A protein surface that mixes charged and greasy side chains poses an awkward problem: a binder has to cover the hydrocarbon without stripping water from charges it cannot pair. This site, on an HTH hxlR-type domain-containing protein, spread such a mixture across strands and neighboring helices. The binder was an antibody Fv. Nothing was tested at the bench, so all structures and effects on binding are a model's predictions.

Target sequence: MGKARHSRFDCAPGCSVEAAIGLLDGKWKSIILWHLLQEDILRFNELRRRIPNVTQKMLTNQLRELEEDGLILRKVYAQVPPKVEYRLSDLGLTLKPILLALKEWGEDHLDLYGRAKQV

Starting design: VH: QVQLVQSGAEVKKPGASVKVSCKASGYNSSLGGINWMRQAPGQGLEWMGWIDDWEDKITYADKFQGRVTFTLDTSISTAYMELSRLRSDDTAVYYCARSIASPYLGILGKWGQGTLVTVSS VL: DVVMTQSPLSLPVTLGQPASISCRSSQSLLRIAIYSYLHWYLQKPGQSPQLLIYLSSMRAWGVPDRFSGSGSGTDFTLKISRVEAEDVGVYYCMQATNGRPTFGQGTKLEIK

A model of the two together, with the target as the first chain:
């Protein structure tokens, strides 16, 4: 694929934060990464079963974007039926402390609908 | 849930070779990336190298370059380490470990039980 | 090779008291911003090593919160807030910054 999915910006401080957040954009990417952090290597159908309400098309697109952005690796085994597995890349693994901080912040400050808790 | 089960203890003479196997079993028994370590009696851990078929890469520690060979058979989820031209100071427990992400990072989440290799005349 | 130096090599500790193990590298292990590629393993008597801490401060799954790791660059510390009998064993730090891991010499923790 010849086009970058995310534009590179030459901009003021904070631009790298926007770029990093953009790698996690989408409903399912953080959940996919979370399951790979827990289970190391997963097949496509294992991910689908672990993520309620994701369609096959949505999961395929999200996994493709994560792979294109260098956060996961994909391996296809030539067998019958074909086996396709996913593993975090080294870059993807370094997101763990960030995802844990976001999880902790959300638990402390957001209600179950994702809104700021009333004080 | 993944367990790494290594082959049994071996007794070898100087100059021989040994091949230790490391099989991933259990739920999600994919092999991933494998680091090999050894531990001589009463001594610390020593890294020997790693192999990762996901990125088709192998790295051997300089000390073992030319004497050690890593291979994988993904069809049976088994990694192999072969050490040749054995010397008495190769007597050690040999460990395999499956990395989290690539073996390059050295994050060794699952270890085999170890294989004692004794080299004596 | 990156040389890893642990201190102390022998650490007798009274049960219930804190313990601290130091690990120093010959080169900076800082790789990405706040991450150093430094990991800690525990080898209990008669067992294979097990991962305790990775990326300097991240606890591995199932590791009790009385274990903590800290440090950056060249100086790293493993702390146990209250030592329990099950914590006996040899602790190893290991660097992996250049894809060629090296271990420290090990610190033997014993209950005195």

Heavy and light chain residues carry the prefixes H: and L:, while target residues have none. Numbering runs sequentially along each chain.

At the start, H:W54 lay across the strands, and H:D52 and H:R98 formed salt bridges with R87 and D40, respectively. CDR-H3 also met D90 and L93, while the light chain covered T94, K96 and P97. This was the first working design, the one to be edited and compared against until a variant outdid it.

The first design combined H:A101G with L:Y35F, and the modelled interface deteriorated sharply. H:A101 had rested on L93, while L:Y35 had leaned on T94 and P97 and hydrogen-bonded to the T94 backbone. The variant could not be placed reliably. A floppier CDR-H3 or the missing tyrosine hydroxyl might have been responsible.

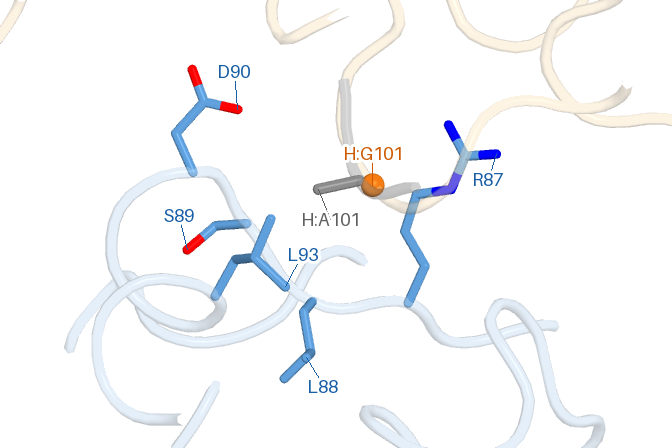
H:A101G near R87, D90 and L93, with the old side chain in gray, the new in orange and target residues in blue. Only one of the repeated predictions is pictured each time, with dashes for its possible hydrogen bonds; the description keeps to bonds found in a majority of the models.

Pairing H:S30G with H:I100W was predicted to destabilize the complex severely. H:S30 had touched I41 and hydrogen-bonded to E85, and H:I100 had sat against L93. Glycine lacks serine's hydroxyl, and tryptophan may have been too bulky, but no dependable binding geometry emerged and neither edit was tried alone.

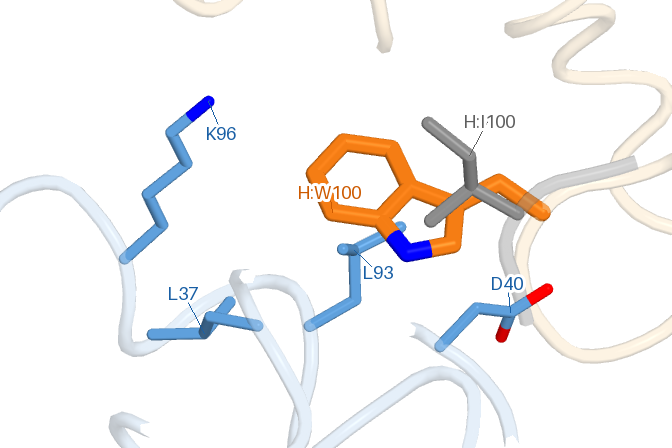
H:I100W with L37, D40, L93 and K96.

H:Y104R, in CDR-H3, left the modelled interface about as good as before. The tyrosine had no lasting partner, whereas arginine formed a salt bridge with D90. However, H:S102 lost its backbone hydrogen bond to that same aspartate and H:A101 came off L93, which plausibly cancelled the gain.

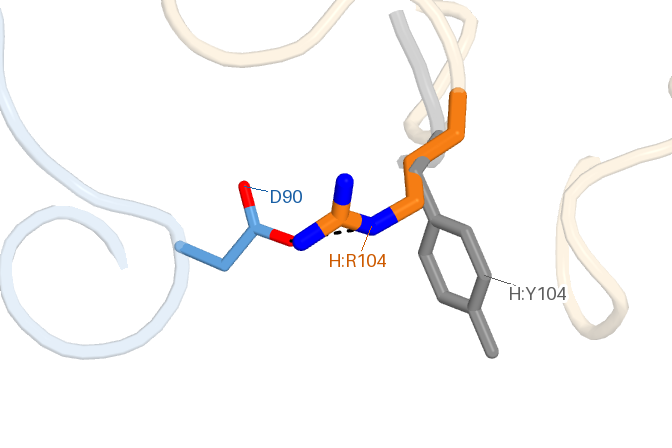
H:Y104R and D90.

With L:A60D, in CDR-L2, the modelled interface improved. Alanine had made no consistent contact, and aspartate only grazed K96. A negative charge near that lysine may have helped, although so faint a contact is an incomplete explanation. The edit joined the working design.

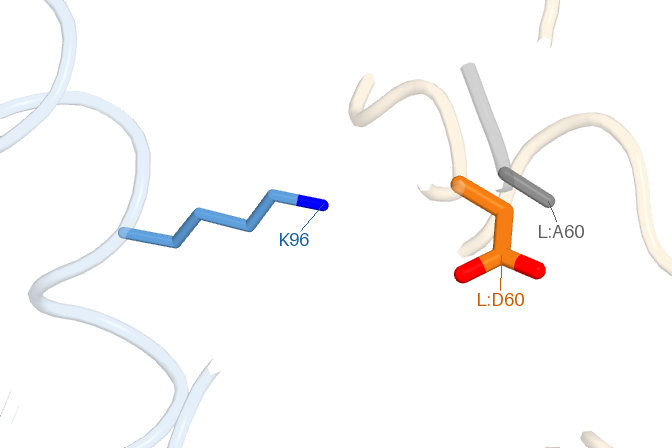
L:A60D and K96.

The CDR-H1 edits H:Y27F and H:N28D together made the modelled interface much worse. In the working design, H:Y27 hydrogen-bonded to R49 and lay against R50, while H:N28 bonded to the I41 backbone. The variant's placement was uncertain. Both edits preserved shape but removed hydrogen bond donors, and one added charge near the acidic E39, so polar chemistry was a likely cause.

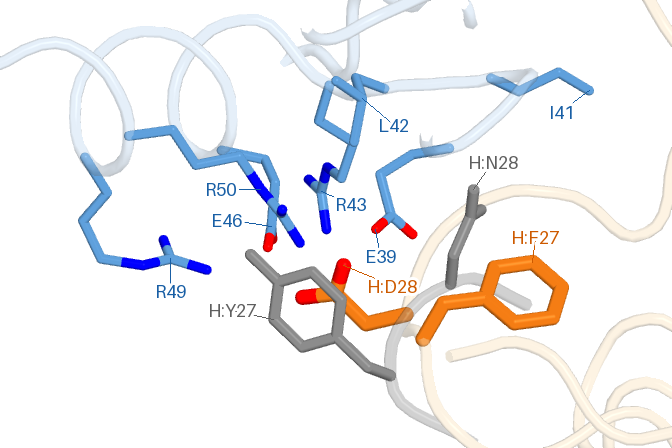
H:Y27F and H:N28D among E39, I41, R49 and R50.

Next came H:R98K with H:S102H, predicted to destabilize the complex greatly. By now H:R98 was bonding to the E39 backbone, and H:S102 held D90 through both backbone and side chain. No convincing complex was found for the variant. Lysine may have failed to reproduce arginine's bonding geometry, or histidine may have crowded D90.

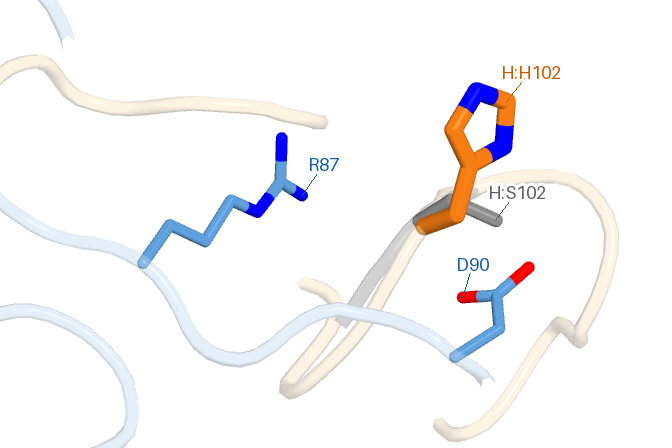
H:S102H beside R87 and D90, with the variant overlaid on the working design's pose.

The modelled interface deteriorated badly with L:Y35K. Like the tyrosine, this CDR-L1 lysine rested on T94, but hydrogen bonds vanished elsewhere, from H:S102 to D90 and from L:Y54 to K96. The ring may have braced its surroundings in a way that a flexible, charged chain could not.

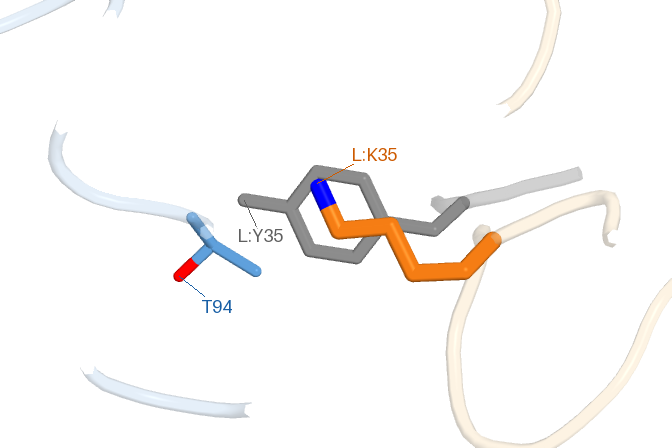
L:Y35K and T94.

H:I58T made no appreciable difference to predicted stability. Neither isoleucine nor threonine engaged the target from this CDR-H2 position, and the edit was not kept.

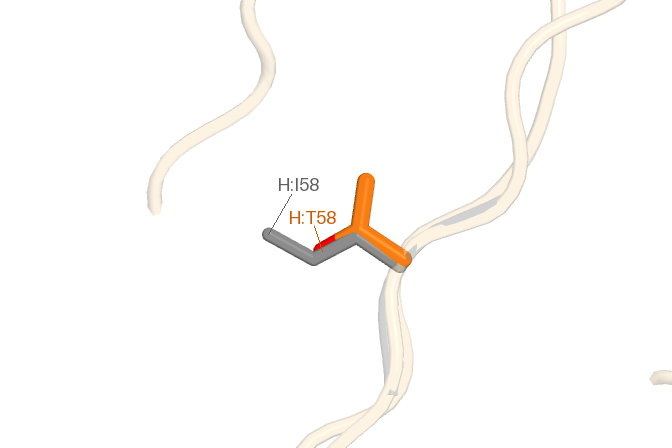
H:I58T, with no target residue near enough to show.

H:S29F was predicted to destabilize the complex strongly. The serine had no persistent target contact, and the variant had no trustworthy placement, so contacts did not explain the result. A large ring might have distorted CDR-H1, where both adjacent residues met the target.

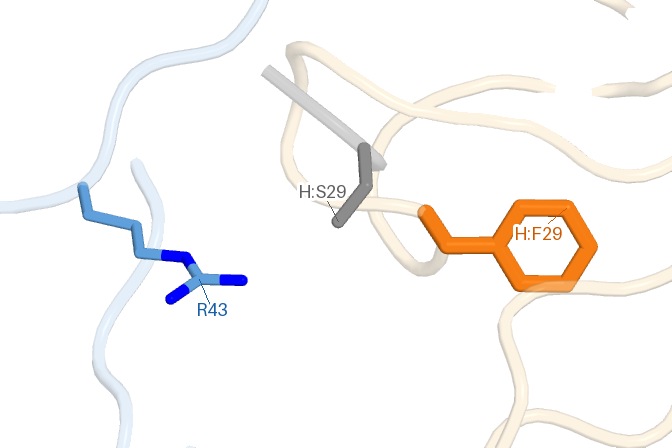
H:S29F near R43, with the variant superimposed on the working design's pose.

After H:G33A, also in CDR-H1, the modelled interface was essentially unchanged. Glycine and alanine both just brushed R87, suggesting room for a methyl group but little for it to do. The working design kept its glycine.

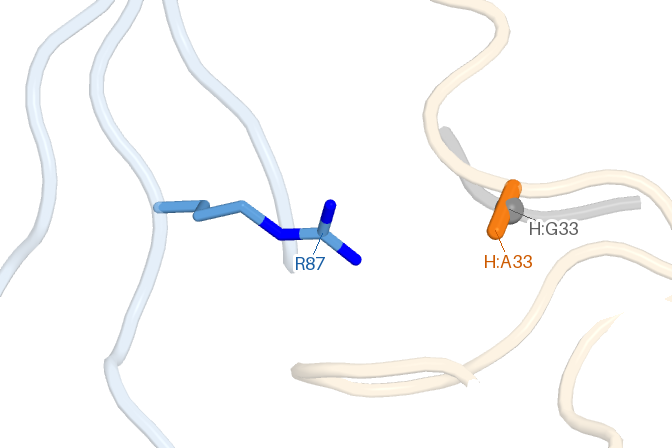
H:G33A and R87.

Combining H:G33A with L:L30P was predicted to stabilize the complex. H:A33 had no steady hold on the target, nor did either residue at light chain position 30. Elsewhere, L:I32 settled onto D90 and T94 and L:Y35 onto P97, while the H:D52 salt bridge to R87 and the H:A101 contact with L93 disappeared. Since H:G33A alone had been neutral, proline probably contributed by reshaping CDR-L1, though it may have needed the alanine. Both edits entered the working design.

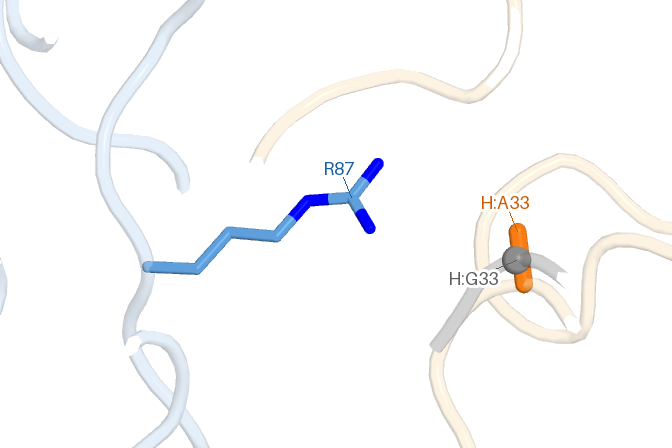
H:G33A and R87 in the design that also carried L:L30P.

The framework edit L:Y54L left predicted stability roughly level. Leucine preserved the tyrosine's contact with L93 but gave up its hydrogen bond to K96. New bonds from H:Y27 to R50 and from the H:W54 backbone to K75 may have compensated. The tyrosine stayed.

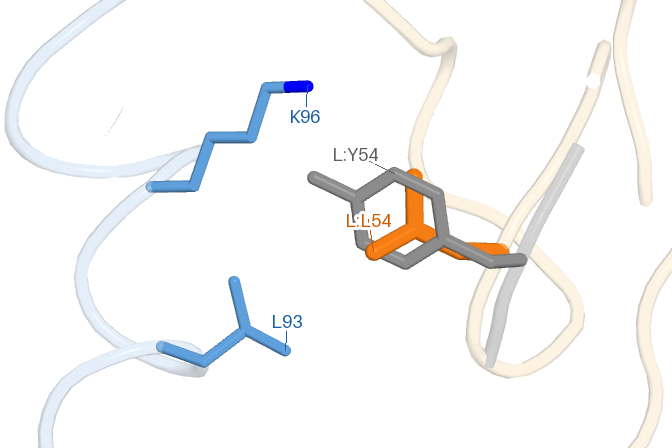
L:Y54L with L93 and K96.

H:I107M, in CDR-H3, caused a steep deterioration of the modelled interface. Methionine pressed on L93, which isoleucine had only skimmed, and H:W54 gained contacts with I41 and K75. Yet H:N28 lost its hydrogen bond to the E39 backbone, H:D53 lost its bond to Y77, and H:S30 left I41. The longer side chain may have nudged the heavy chain out of register.

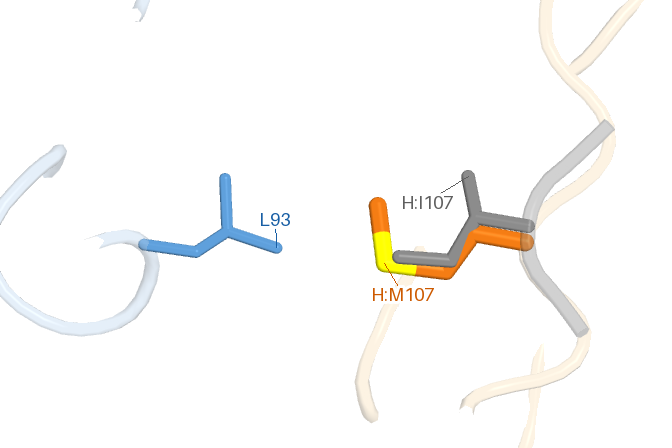
H:I107M and L93.

A design carrying H:W54D and H:R98K was predicted to be far less stable as a complex. The CDR-H2 tryptophan had spanned L73, R74, K75, E85, Y86 and R87, whereas aspartate offered just a salt bridge to K75. Lysine lost arginine's bond to the E39 backbone and scarcely reached D40 and I41. H:A101 also lost a backbone bond to D40, and L:Y35 slipped off P97. Either edit could have contributed.

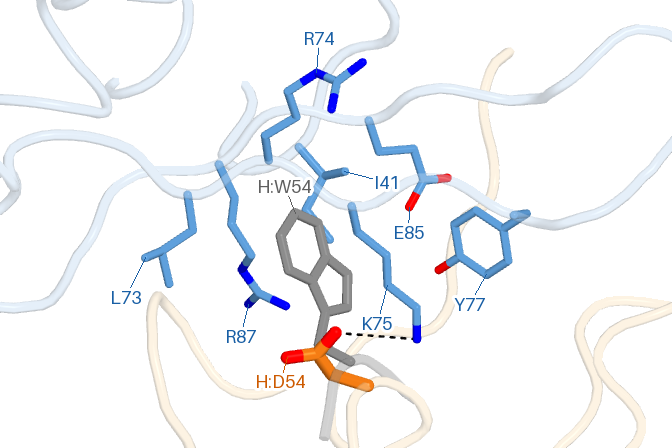
H:W54D facing L73, R74, K75, E85 and R87.

With H:W54E alone, the modelled interface deteriorated drastically. Glutamate made only glancing contact with K75. H:R98 gained I41 and the H:S99 backbone bonded to R87, but H:S102 lost a bond to D90 and L:Y35 left P97. Although these strands are rich in charge, their long side chains also expose hydrocarbon, which apparently suited a broad ring better than an acid.

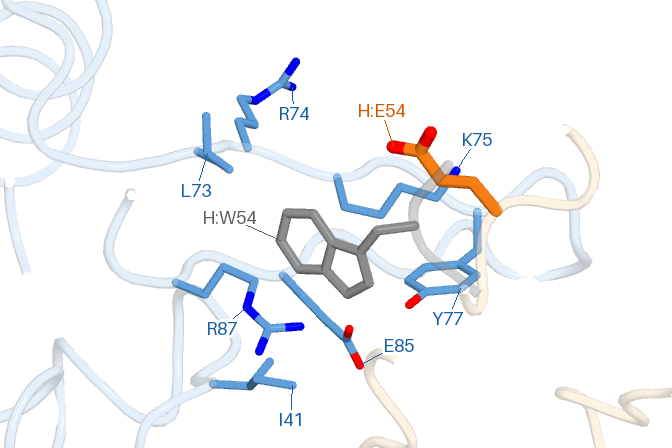
H:W54E facing L73, R74, K75, E85 and R87.

The best design overall carried L:A60D, H:G33A and L:L30P. Its interface was modelled with confidence and was much improved over the start.

Final design: VH: QVQLVQSGAEVKKPGASVKVSCKASGYNSSLGAINWMRQAPGQGLEWMGWIDDWEDKITYADKFQGRVTFTLDTSISTAYMELSRLRSDDTAVYYCARSIASPYLGILGKWGQGTLVTVSS VL: DVVMTQSPLSLPVTLGQPASISCRSSQSLPRIAIYSYLHWYLQKPGQSPQLLIYLSSMRDWGVPDRFSGSGSGTDFTLKISRVEAEDVGVYYCMQATNGRPTFGQGTKLEIK

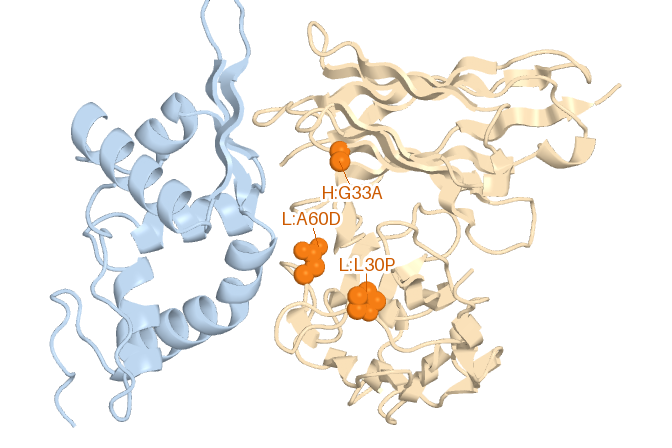
The final complex, with the target in pale blue, the binder in pale orange and side chains that differ from the start as orange spheres.

For this target, the predictions favored a large aromatic at H:W54 to cover the strands, supported by precise polar contacts: H:N28 and H:R98 to the backbone around E39, H:S30 to E85, H:D53 to Y77 and the small H:S102 to D90. Of these polar residues, H:D53 was never edited and the rest changed only in pairs, so their individual importance remained uncertain.

On the helices, the preferred model placed hydrophobic side chains such as H:I100 and L:Y54 on L93, with leucine tolerated at the latter, and the L:Y35 ring on T94 and P97. L:W61, also never edited, covered W34, L37, Q38, K96 and L100. The predictions further favored an acid near K96, and L:P30 together with H:A33. They disfavored charges in place of H:W54 or L:Y35, bulk at H:S29 and methionine at H:I107, where a closer local contact came with the loss of established hydrogen bonds elsewhere.